Biochemist: Which surface of this BLUF domain-containing protein from Brevundimonas does our nanobody cover?

The target sequence: MSEICQIAYLSRATTPMDHLLNIAEILAVSQRNNWRDGITGALVYADGRFFQAVEGRPESVDRLMARVGGDPRHADVEVVLRRPVAERGFPDWSMAAPRITPEAEPLMREAVETATKDPEKAVGLLRRLTEVDAIHT

The starting nanobody, numbered sequentially rather than by an antibody scheme: QVQLVESGGGLVQAGDSLRLSCAASGRTDSILMMGWFRQAPGKERERVASISLRRGITDYADSVKGRFTISRDNAKRTLYLQMNTLKPEDTAVYYCAALDRYGNDYWGQGTQVTVSS

The two are predicted to dock like this:
Amino acid sequence: MSEICQIAYLSRATTPMDHLLNIAEILAVSQRNNWRDGITGALVYADGRFFQAVEGRPESVDRLMARVGGDPRHADVEVVLRRPVAERGFPDWSMAAPRITPEAEPLMREAVETATKDPEKAVGLLRRLTEVDAIHT
Amino acid sequence: QVQLVESGGGLVQAGDSLRLSCAASGRTDSILMMGWFRQAPGKERERVASISLRRGITDYADSVKGRFTISRDNAKRTLYLQMNTLKPEDTAVYYCAALDRYGNDYWGQGTQVTVSS
């Protein structure tokens, strides 16, 4: 039986640009690496911080976290959740980044703000954002 | 356990269209996602497009948005990449790939696409 490990973490964005170019670059690297390593996940950005959830084999997720620690585009990485899961929460995405819309922004901000206090709720918000975005044309 | 076989590559001129196919066989019931990657000489392999099997969610590299379309025929277990308005920069070996729910990835042998000026 394969075991799927889910990790959720906060980090601070180190580049103050318009964030679209930096987010696109972060996504491209994450999507390439995650596919290779059998990792699925999602990220959101709010108020200078990223909140991410990633899932896959424990060894793969642990290697990913080591790479995140060495990535200069992230600072102050704080893991808020590490748990086994029976099913992937993000099975449609090697790395999803829901569109920033007026409807999504409050949920993105809430996910970042609640991540330390209630990381399971924050992951639930992130899943909700990826499901709503997938319905969008 | 999963075999992927690409076809449809070739030599075309800039502005032409080309359609790649990928036939999947074996234990495909555990596949989460399929996609197309490409690698030009001296460059890293890059993701071109992906599609999830559960909901059909597509995602594209910025360099191909609006020009390339990924699609899947579930009945034939075949993945397609429609490449329109090809540019010399699209020249690469194109690989079909799949990711299963257990974390294994599967790759085809690759098919060469060459776009001349």

Structural biologist: It covers a helix bearing the target's Q31, R32 and W35, and nearby loops holding G38, R57, R88 and P91 through S94, with E131 alongside. All structures and binding effects here are computed, not measured, and may be mistaken.

Biochemist: The first trial is G103P in CDR3, where the glycine grazes the target's D37, G38, R57 and R88. What happens?

Structural biologist: It is predicted to diminish binding, and the nanobody cannot be placed reliably. Proline restricts the backbone, which may not suit the loop in this sequence.

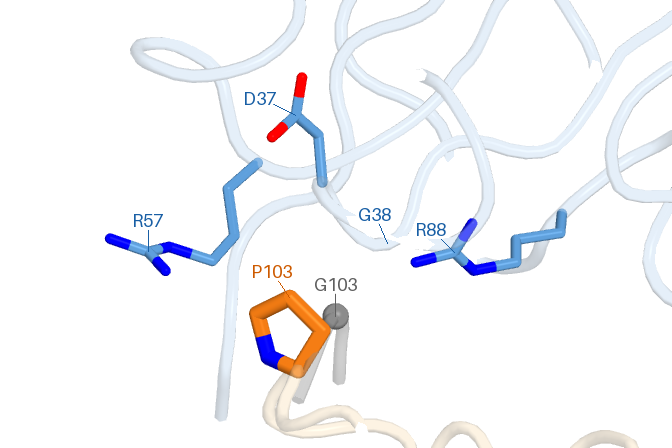
G103P near the target's D37, G38, R57 and R88, with the old side chain gray, the new one orange and target residues blue. Throughout, dashed lines are the polar contacts of just the one model drawn; the discussion ignores those that don't recur across predictions.

Biochemist: And M34D in CDR1? The methionine only brushes the target's W35.

Structural biologist: That variant is expected to be a weaker binder, with an uncertain pose. This position usually faces a nanobody's core, so a buried charge may disturb the fold.

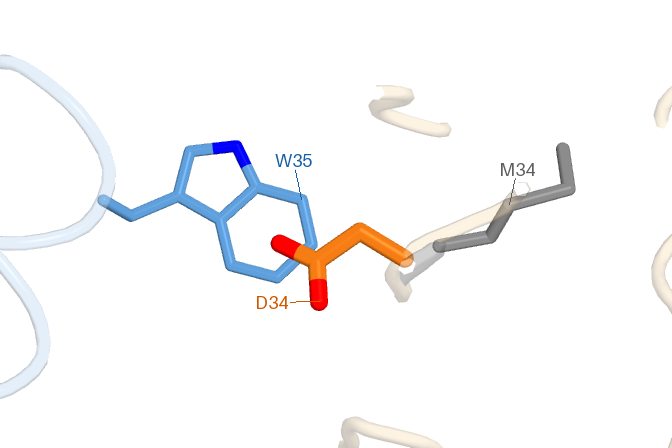
M34D laid onto the parent's pose, with the target's W35.

Biochemist: What about G103L, at the glycine skirting the target's D37, G38, R57 and R88?

Structural biologist: It is predicted to bind more weakly, and no dependable complex emerges. The starting loop may need glycine's flexibility or small size.

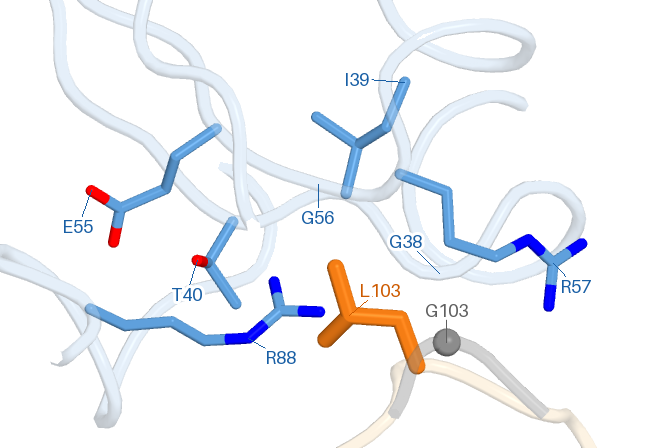
G103L laid onto the parent's pose, near the target's G38, R57 and R88.

Biochemist: Next come S50V and L99V together. In CDR2, S50 grazes the target's W35; in CDR3, L99 rests against that ring and G38.

Structural biologist: The pair is predicted to diminish binding, leaving the docking unclear. Valine may lack leucine's reach, but either replacement could be responsible.

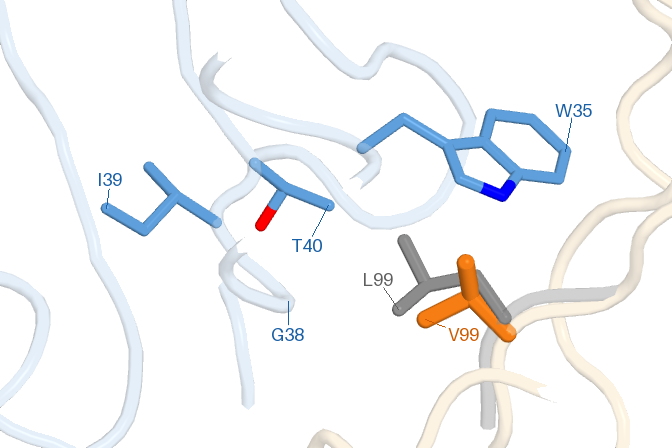
L99V laid onto the parent's pose, near the target's W35 and G38.

Biochemist: How about S52Y with I57W in CDR2? S52 hydrogen-bonds to the target's D92, and I57 lies against D92, W93 and A134.

Structural biologist: This design is expected to be a weaker binder and has no trustworthy pose. The aromatic rings may crowd that loop of the target, though their effects cannot be separated.

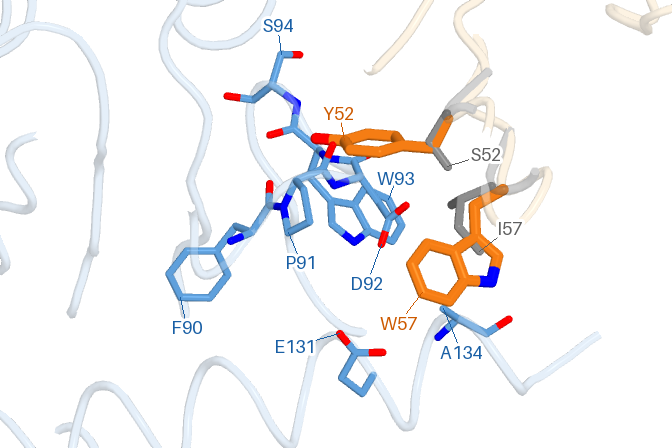
S52Y and I57W laid onto the parent's pose, near the target's D92, W93 and A134.

Biochemist: What does D105N do? This CDR3 aspartate makes only glancing contact with the target's W35 and R36.

Structural biologist: It is predicted to boost binding, and becomes the parent. The asparagine sits lightly beside the target's W35, D37 and G38. No new bond explains the gain, but removing a negative charge near D37 may ease repulsion.

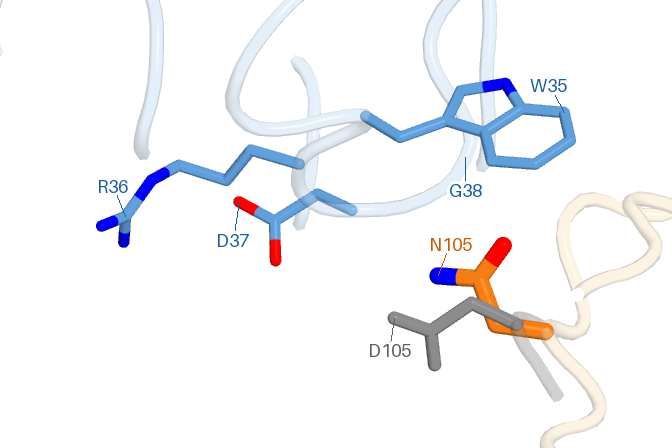
D105N with the target's W35, R36, D37 and G38.

Biochemist: Then Y102D, also in CDR3, where the tyrosine skims the target's R57 and R88?

Structural biologist: The variant is predicted to bind more tightly, so it is carried forward with D105N. The backbone of D102 now hydrogen-bonds to the target's R57, and an acidic side chain plausibly suits these arginine neighbours.

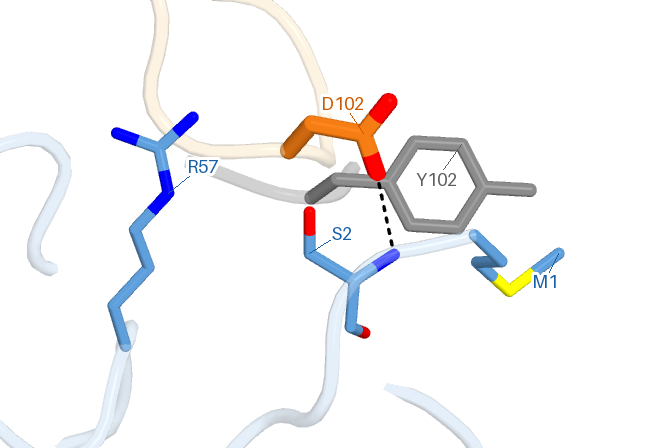
Y102D with the target's M1, S2 and R57.

Biochemist: Now G35L with D59L. Our G35 in CDR1 hardly meets the target's W35, while our D59 in CDR2 hydrogen-bonds to Q31 and leans on W93.

Structural biologist: Together they are predicted to diminish binding sharply. Our L35 presses on the tryptophan, and L59 trades its old partners for the target's H136. Our M33 loses contact with the target's W35, D92 and S94, so the added bulk may push the surfaces apart.

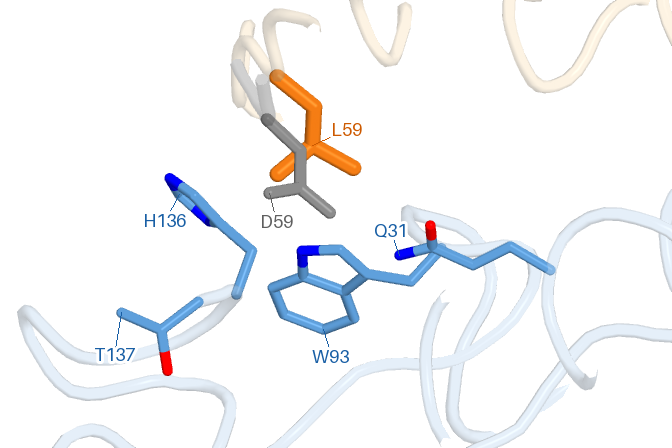
D59L with the target's Q31, W93, H136 and T137.

Biochemist: What if A98V is combined with G103P in CDR3? A98 brushes the target's W35, and G103 grazes G38, R57 and R88.

Structural biologist: This is expected to be a stronger binder, and both replacements join the parent. V98 remains marginal to the interface, while P103 settles against the target's D37. Our D102 forms a salt bridge with the target's R57, N104 makes a backbone-to-backbone hydrogen bond with R36, and L99 reaches S94. Hydrogen bonds are lost from our D59 to Q31, and from our R101 and D102 backbones to R88 and R57 respectively.

Proline alone fared worse in the starting design, so context apparently matters. V98, D102 or N105 may favor a loop shape that accommodates it, but neither new replacement can take sole credit.

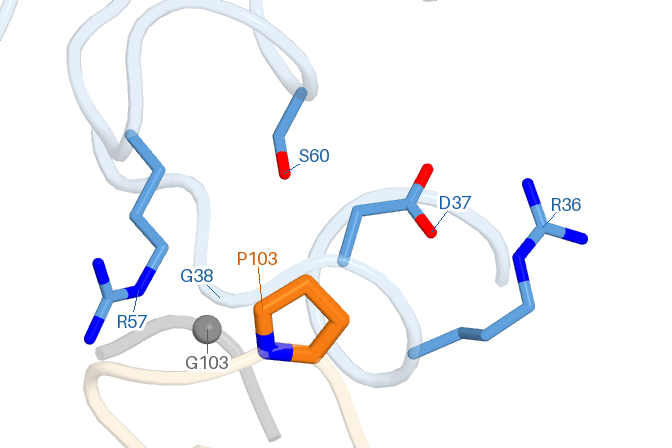
G103P near the target's R36, D37, G38 and R57, with the old binder laid onto the new pose.

Biochemist: What about L99I? That leucine now lies against the target's W35, G38 and S94.

Structural biologist: It is predicted to bind much more weakly. Isoleucine keeps the same partners and our P103 gains contact with the target's R57, but N104 loses its backbone bond to R36. Branching next to the backbone, which valine shares, may distort CDR3.

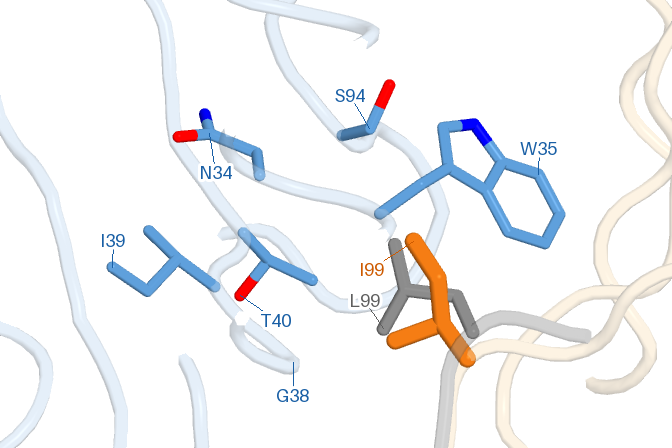
L99I with the target's W35, G38 and S94.

Biochemist: And A97W, at the base of CDR3, where alanine sits against the target's W35?

Structural biologist: A far weaker binder is expected, with no reliable placement. The new ring probably occupies space that the target's tryptophan needs.

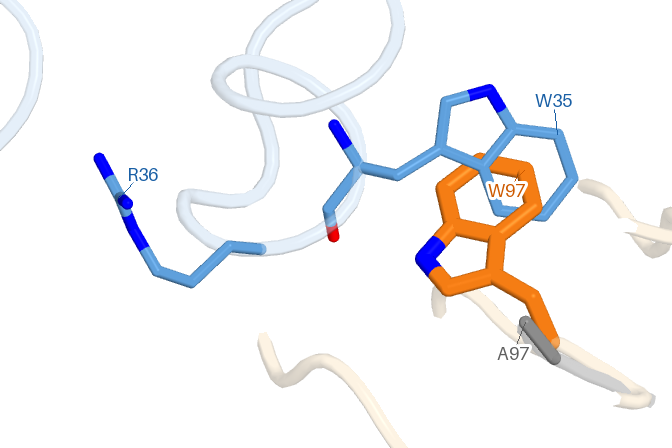
A97W laid onto the parent's pose, with the target's W35 and R36.

Biochemist: How does L32V fare? Our CDR1 leucine rests on the target's R88.

Structural biologist: It is predicted to diminish binding greatly. Valine only grazes R88 and P91, and the pose shifts. New polar links join our R54 to E131, D59 to Q31 and the D100 backbone to R88. However, our R47, D59 and L99 lose their packing against Q31, W93 and S94 respectively. Leucine's shape may help seat the whole nanobody.

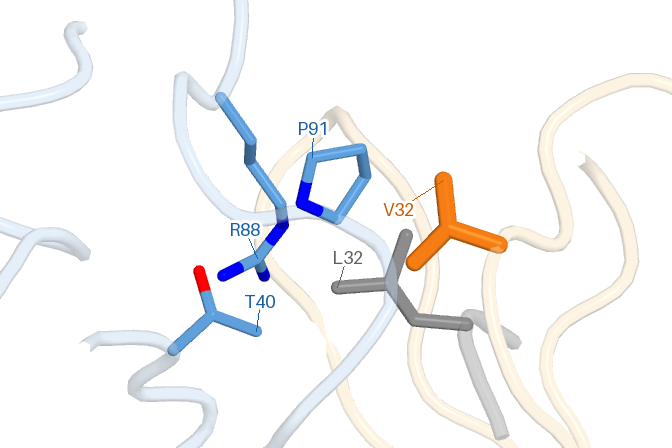
L32V with the target's T40, R88 and P91.

Biochemist: Take G35A with I57M. Our G35 skims the target's W35, and our I57 contacts D92 and W93.

Structural biologist: The combination is predicted to bind far more weakly. Methionine keeps both partners. Our A35 and W107 now press on the target's W35, while our S50 loses contact with it. Even a methyl group may reposition that ring, although the methionine could also be responsible.

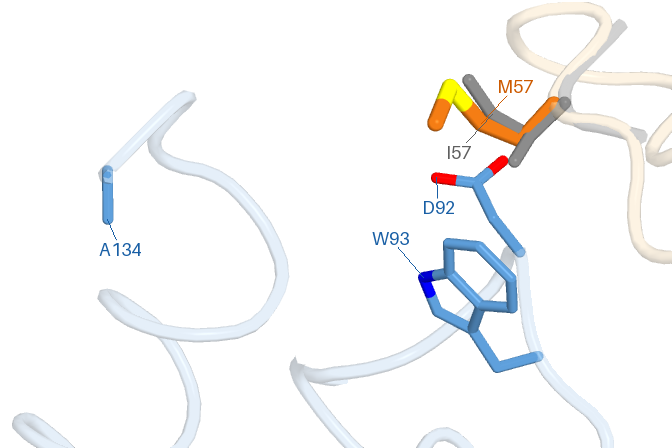
I57M with the target's D92, W93 and A134.

Biochemist: And S52P with V98G? Our serine hydrogen-bonds to the target's D92, while our valine brushes W35.

Structural biologist: That is expected to be a much weaker binder, and its pose is unresolved. Proline cannot donate the hydrogen bond and glycine may loosen CDR3; either could matter.

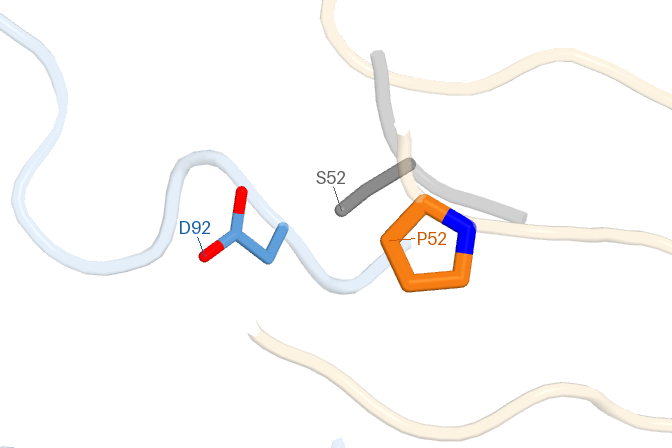
S52P with the target's D92.

Biochemist: What does L32I do at the leucine resting on the target's R88?

Structural biologist: It is predicted to diminish binding substantially. Isoleucine still contacts R88, and our P103 gains the target's G38 and R57. But D102 swaps its salt bridge with R57 for a backbone hydrogen bond, our R47 leaves Q31, and L99 leaves S94. Since valine also fared poorly, branching near the backbone seems a likelier problem than size alone.

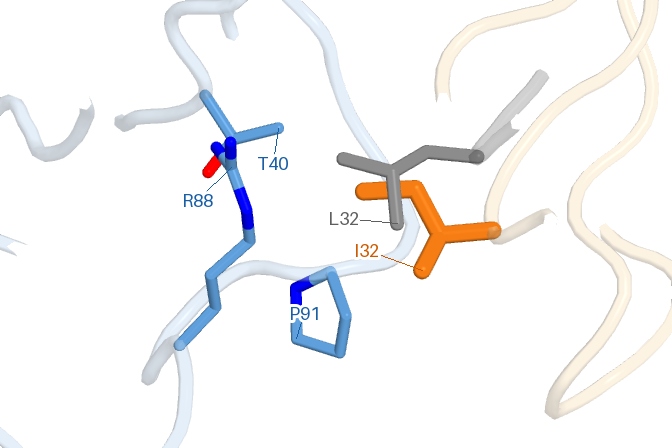
L32I with the target's T40, R88 and P91.

Biochemist: Which design is best overall?

Structural biologist: The one carrying A98V, Y102D, G103P and D105N, all in CDR3. It is predicted to bind far more tightly than the start, with a confidently modelled interface.

Its sequence is: QVQLVESGGGLVQAGDSLRLSCAASGRTDSILMMGWFRQAPGKERERVASISLRRGITDYADSVKGRFTISRDNAKRTLYLQMNTLKPEDTAVYYCAVLDRDPNNYWGQGTQVTVSS

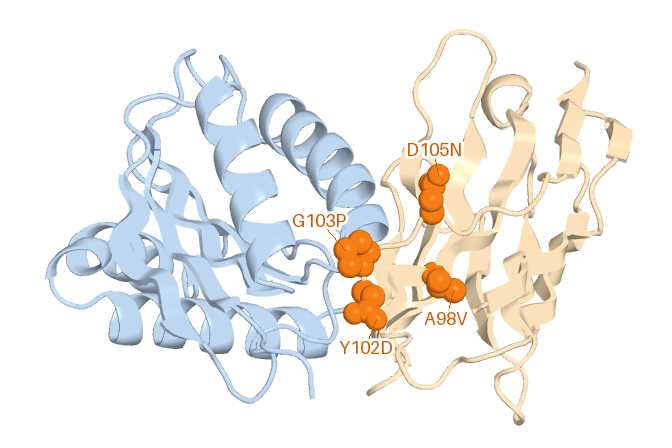
The final complex, with the target pale blue, the binder pale orange and side chains that differ from the start as orange spheres.

Biochemist: So what does this target want from a binder?

Structural biologist: The predictions favor a close-fitting pocket for the target's W35, lined by our M33, F37, R47, S50, A97 and L99, with our position 97 kept small and probably glycine at 35. The target's D92 is met by our S52 hydroxyl and positively charged R54 and R55, the latter also pairing with E131, while our I57 covers D92 and W93.

In CDR3, they favor aspartate at 102 facing the target's R57, neutral asparagine at 105, and proline at 103 in company with these and V98. Keep leucine at our positions 32 and 99, where even isoleucine is predicted to weaken binding greatly. Avoid charge at our position 34 and extra bulk around the target's W35, and, on the evidence of paired replacements only, be wary of large rings or proline facing D92.